# Engineering a nanobody against a bacterial helix-turn-helix regulator

The target is a bacterial helix-turn-helix transcriptional regulator, or possibly one domain of it. Its binding site joins two stretches that lie far apart in sequence, each partly helix and partly loop.

Target sequence: MTRKAVNNDLLVQLEEVLNNYFTTETTLNKGLPSVQDIAHKVNLSPSYLSDLLRNTTGQNAQQYIQNHLIERAKELLSTTNLSVSEIAYQLGFEYSQSFSKLFKKNTKQTPLEYRQSFN

Starting nanobody: QVQLQESGGGLVQAGGSLRLSCAASGNTSGISRSGWYRQAPGKEREFVAGIAGRGTFYADSVKGRFTISRDNAKNTVYLQMNSLKPEDTAVYYCAAGDSVEGRWYWGQGTQVTVSS

Residues are numbered sequentially along each chain, not by an antibody convention. Every structure and outcome here is a computed prediction rather than a laboratory measurement.

One stretch of the site runs from target E25 to G31, and the other from target S85 to S96. The nanobody's CDR3 loop faces the first, CDR2 faces the second, and CDR1 touches both. Framework residue F47 rests against target E86 and Y89. Each mutant below changes one nanobody residue in the running best, which is initially the starting sequence.

## Mutant 1: R33N

It seems from the prediction that the R33N variant binds the target far less strongly than the running best. In CDR1, R33 hydrogen-bonds to the backbone of target L28, Y89 and F93 and lies against target Y89 and G92. With asparagine, no reliable binding arrangement emerges. Arginine's long side chain and multiple hydrogen-bond donors let it bridge both stretches, a span that asparagine is probably too short to cover. R33 stays.

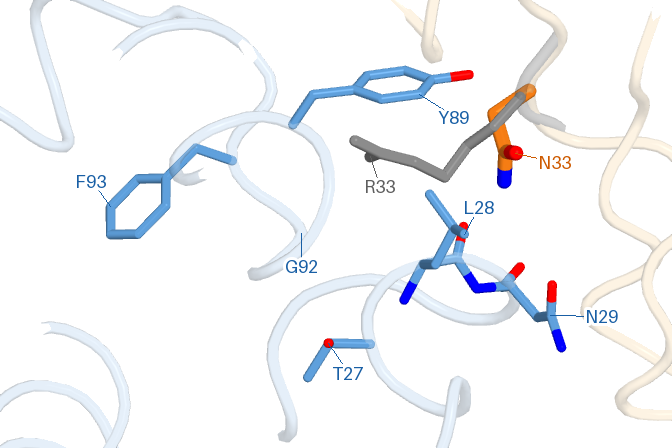
R33N is laid onto the earlier design's pose near target L28, Y89, G92 and F93, with the old side chain gray, the new one orange and target residues blue. Each close-up shows one of several predicted models, with close polar atoms joined by dashes; the description keeps to bonds found in a majority of the models.

## Mutant 2: G53R

Under the G53R variant, interaction with the target is predicted to be favoured. G53, in CDR2, only grazes target E94, whereas R53 hydrogen-bonds to it through the nanobody backbone. Neighbouring A52 also comes to rest against that glutamate. No salt bridge appears, so the benefit may come from a better-placed loop, perhaps helped by positive charge near an acidic residue. This mutant becomes the running best.

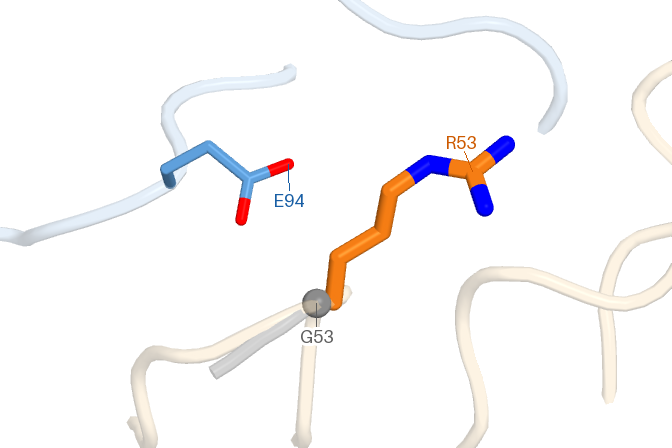
G53R is shown beside target E94.

## Mutant 3: G102N

Against the running best, the G102N variant wins on predicted affinity. G102, in CDR3, makes a backbone hydrogen bond to target N29. Asparagine keeps it, adds side-chain hydrogen bonds to target T26 and N29, and lies against target K30, although nanobody W104 loses its packing with target N29. A neutral amide can both donate and accept hydrogen bonds, which plausibly suits this polar patch. The mutation is carried forward alongside G53R.

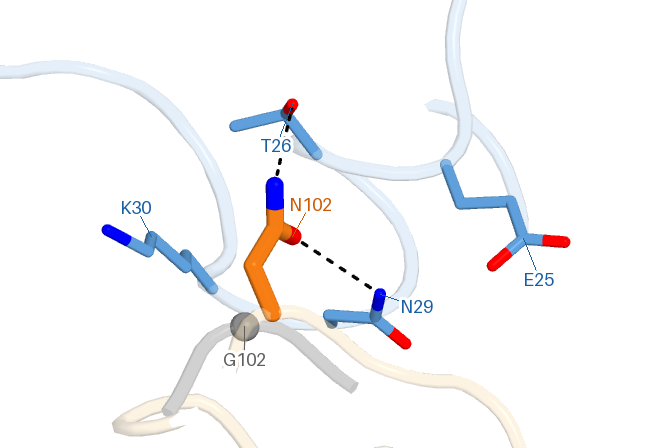
G102N is shown with target E25, T26, N29 and K30.

## Mutant 4: N102K

The N102K variant appears, in the model, to bind much more weakly than the running best. Lysine still touches target K30, but the hydrogen bonds from N102 to target T26 and N29 disappear. Its positive charge also sits close to target K30 and K41. Lost bonding and charge repulsion probably both contribute, and N102 is retained.

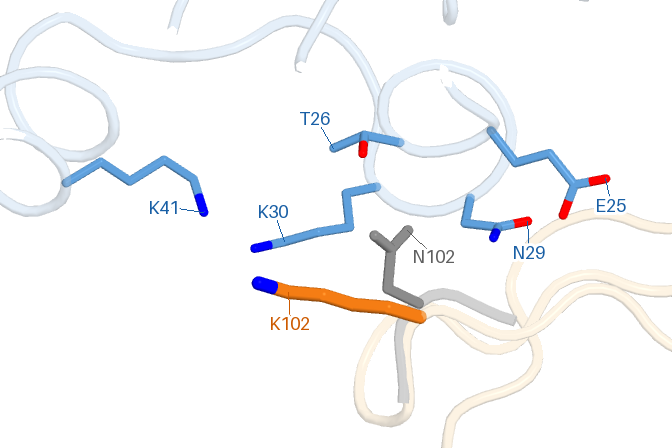
N102K is shown among target T26, N29, K30 and K41.

## Mutant 5: G97F

With G97F, the computed interaction is strongly disfavoured. G97, in CDR3, makes only marginal contact with target N29. Phenylalanine packs against that residue, and nanobody G55 gains a backbone hydrogen bond to target E94. However, R33 loses its bonds to the backbone of target L28 and F93, and N102 loses its side-chain bond to target N29. The ring seems to gain contact by displacing more valuable neighbours, so glycine remains.

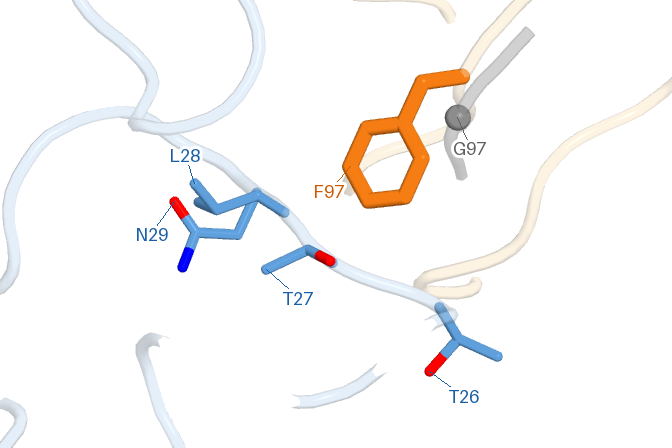
G97F is shown next to target T26, T27, L28 and N29.

## Mutant 6: G35D

Compared with the running best, G35D loses heavily on predicted affinity. G35, in CDR1, just brushes target Y89, and the aspartate variant yields no dependable model of the complex. There may be little room for a side chain here, and burying a carboxylate beside an aromatic ring would be costly. The mutation is dropped.

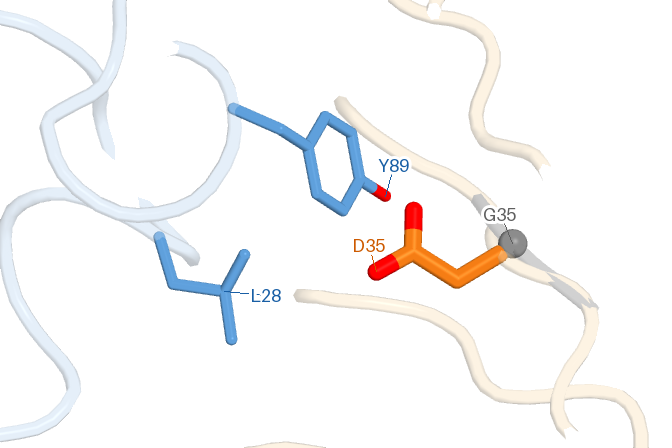
G35D is laid onto the earlier design's pose near target L28 and Y89.

## Mutant 7: A52K

It seems that the A52K variant binds far less strongly than the running best, as modelled. A52, in CDR2, sits against target E94. Lysine could in principle pair with that glutamate, yet the variant has no convincing bound position. One interpretation is that this spot fits a methyl group but not a long chain, whatever its charge. A52 is kept.

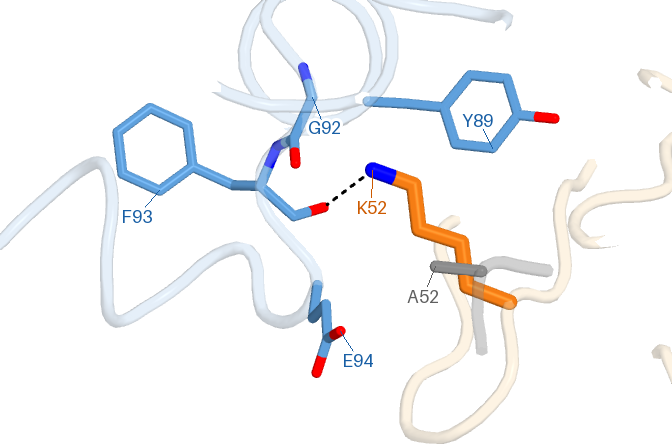
A52K is shown with target Y89, G92, F93 and E94.

## Mutant 8: R53F

Under the R53F variant, binding is expected to be sharply disfavoured. R53 contacts target E94 through its backbone, which phenylalanine could also do, but the complex is no longer predicted with confidence. Glycine supported a bound model here and arginine improved it, so positive charge is not essential, and simply adding bulk does not help. A rigid, hydrophobic ring may suit this polar edge poorly. Arginine stays.

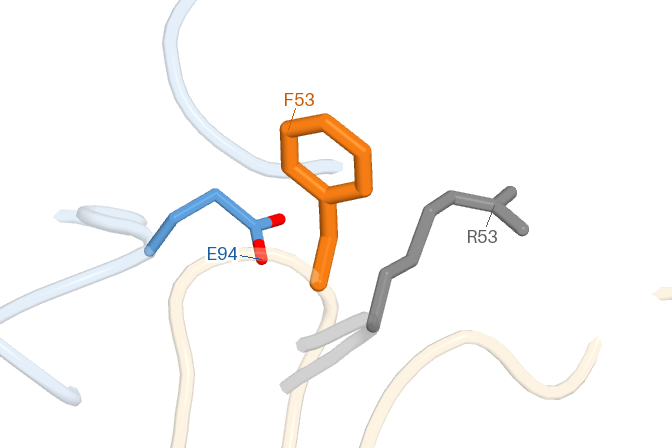
R53F is laid onto the earlier design's pose beside target E94.

## Mutant 9: G97I

Against the running best, G97I loses by a wide margin on predicted affinity. Where glycine hardly reaches target N29, isoleucine packs against both target L28 and N29, and nanobody W104 gains a hydrogen bond to the latter. Meanwhile R33 gives up its bonds to the backbone of target L28 and Y89, and nanobody S99 parts from target K30. Both phenylalanine and isoleucine thus disturb R33, suggesting that G97 leaves room the arginine needs. Glycine is retained.

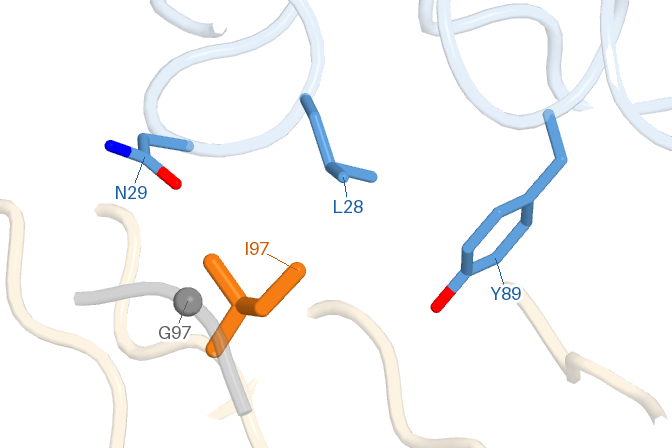
G97I is shown with target L28, N29 and Y89.

## Mutant 10: F57K

The prediction suggests that the F57K variant binds much less strongly than the running best. F57, in CDR2, nestles against target A88, Y89, E94, Y95 and S96. With lysine, no trustworthy binding geometry is found. A flexible, charged chain probably cannot replace the broad nonpolar face that the ring presents to this surface. F57 remains.

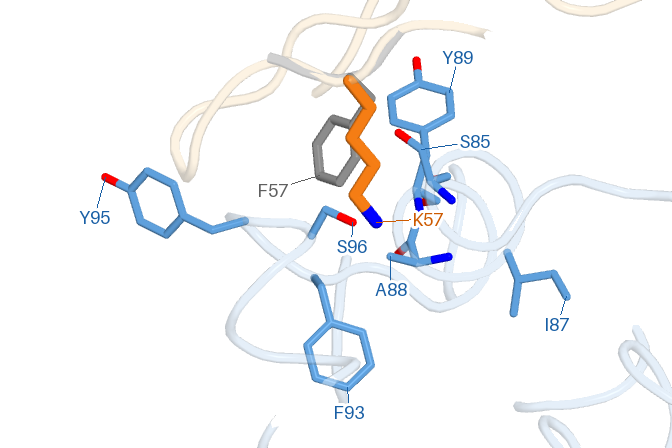
F57K is laid onto the earlier design's pose near target A88, Y89, Y95 and S96.

## Mutant 11: S34M

With S34M, the modelled interaction is favoured. Serine and methionine at this CDR1 position both make a backbone hydrogen bond to target Y89. Elsewhere, G55 gains a backbone bond to target E94, while R33 loses its bond to the backbone of target Y89. These contacts do not clearly explain the gain, though methionine may subtly change how the loops sit. The running best now carries S34M, G53R and G102N.

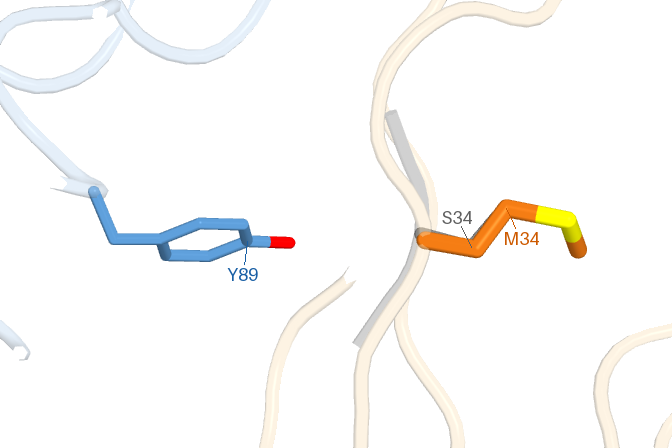
S34M is shown beside target Y89.

## Mutant 12: D98G

Compared with the running best, D98G loses badly on computed affinity. Both residues at this CDR3 position barely reach target N29, so the contacts offer no explanation. Aspartate may help shape the loop, and a second glycine beside G97 could make it too flexible. D98 is kept.

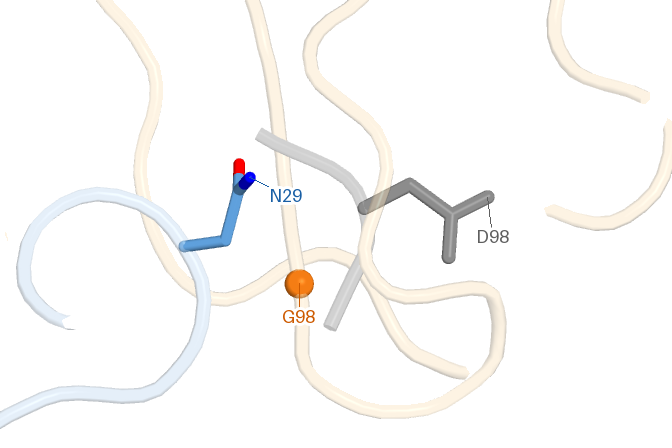
D98G is shown near target N29.

## Mutant 13: G55S

It seems from the model that the G55S variant binds less strongly than the running best. G55, in CDR2, hydrogen-bonds to target E94 through its own backbone. Serine instead uses its hydroxyl to bond to that residue's backbone, and it touches target Y95. R33 regains its bond to the backbone of target Y89, but A52 loses its packing with target E94, as does W104 with target Y89. Glycine may allow a closer-fitting turn, and it stays.

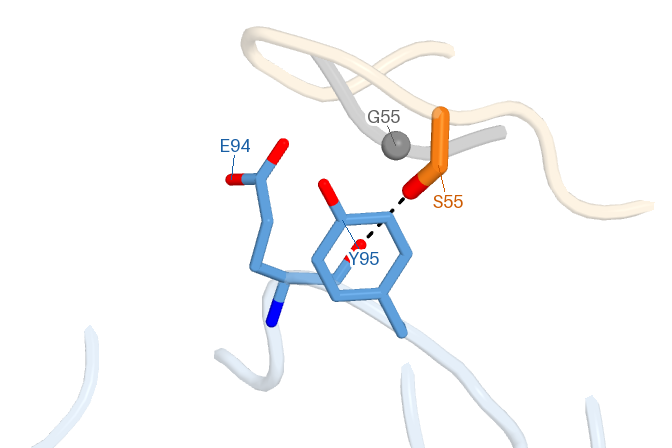
G55S is shown with target E94 and Y95.

## Mutant 14: F57Y

Under the F57Y variant, interaction with the target is predicted to be disfavoured. Tyrosine keeps the packing of phenylalanine, extends it to target S85, and hydrogen-bonds to the backbone of target F93, E94, Y95 and S96. However, nanobody Y58 loses its backbone bond to target S85, and W104 leaves target E25 and Y89. Accommodating the hydroxyl may shift the whole nanobody, so that a richer local contact weakens the wider interface. F57 is retained.

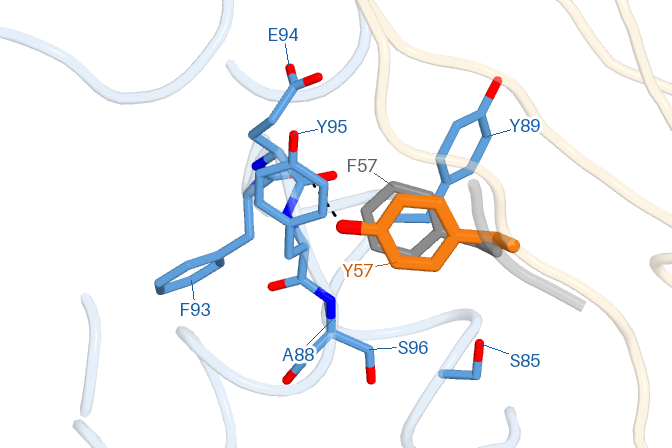
F57Y is shown among target S85, A88, Y89, F93, E94, Y95 and S96.

## Mutant 15: N102K

Against the running best, which now includes S34M, N102K loses heavily on predicted affinity. As in mutant 4, lysine forfeits the hydrogen bonds to target T26 and N29 and brings like charge against target K30. Here W104 also loses contact with target E25. The same result in two backgrounds supports the inference that lysine is mismatched to this patch. N102 stays.

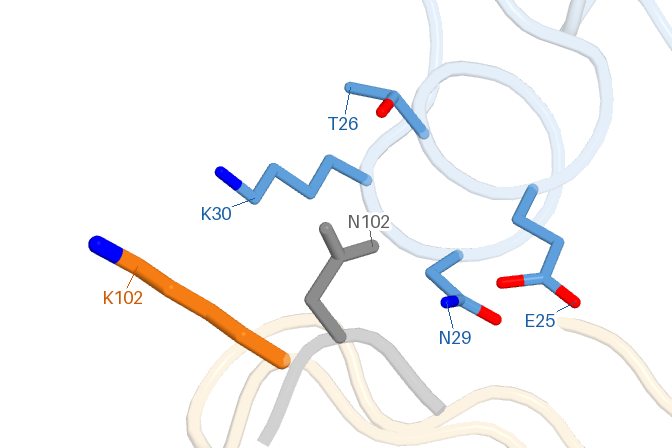
N102K is shown with target E25, T26, N29 and K30.

## Mutant 16: R54L

The R54L variant appears in the prediction to bind far more weakly than the running best. R54, in CDR2, makes a backbone hydrogen bond to target E94, and the leucine variant gives no credible complex. That bond alone does not explain the side-chain preference. As at position 53, replacing arginine with a hydrophobic residue may make the loop a poorer partner for the glutamate. R54 is kept.

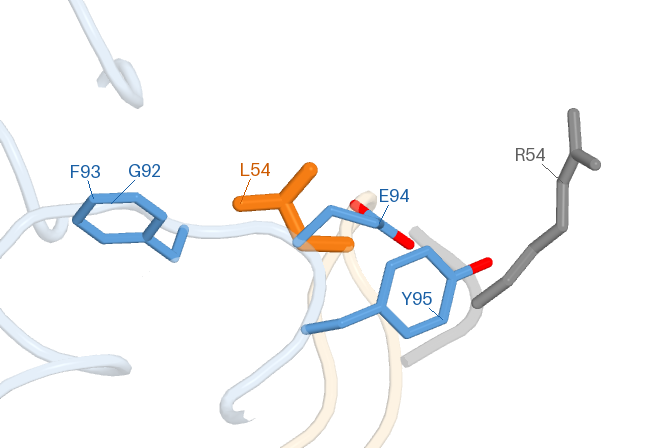
R54L is laid onto the earlier design's pose near target G92, F93, E94 and Y95.

## The resulting design

The best design overall is mutant 11, which combines S34M, G53R and G102N. It is predicted to bind far better than the starting nanobody, and its interface is modelled with confidence.

Final nanobody: QVQLQESGGGLVQAGGSLRLSCAASGNTSGISRMGWYRQAPGKEREFVAGIARRGTFYADSVKGRFTISRDNAKNTVYLQMNSLKPEDTAVYYCAAGDSVENRWYWGQGTQVTVSS

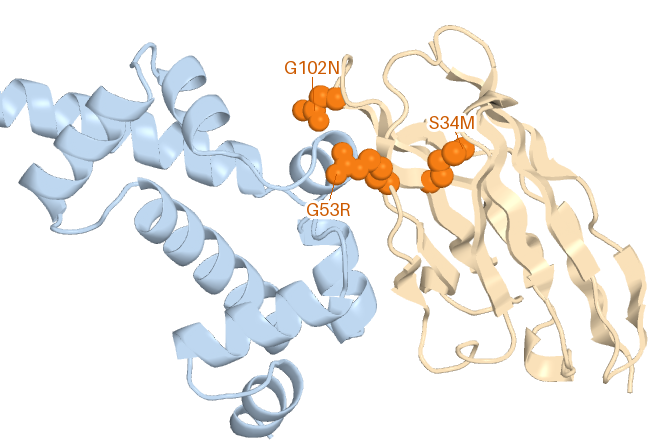
The final complex shows the target in pale blue and the nanobody in pale orange, with side chains that differ from the start as orange spheres.

## What this target wants from a binder

The predictions favour an interface built around target Y89, target E94 and the polar patch of target T26, N29 and K30. Near target Y89, they favour a long hydrogen-bond donor, R33, which spans the two stretches, and a nonpolar ring, F57, which does better than lysine or tyrosine. Nanobody F47 and W104 also pack there, though neither is varied. Methionine is preferred to serine at position 34, for reasons that remain unclear.

Around target E94, the favoured CDR2 offers backbone hydrogen bonds from R53, R54 and G55, with a small A52 alongside. At the polar patch, the neutral amide of N102 does best, and nearby D98 is worth keeping despite its slight contact.

The predictions argue against lysine at nanobody positions 52, 57 and 102, hydrophobic replacements at 53 and 54, aspartate at 35, and bulky residues at 97. They also caution against judging a mutation by its own contacts, since several side chains here gain local interactions while their neighbours lose them and predicted binding falls.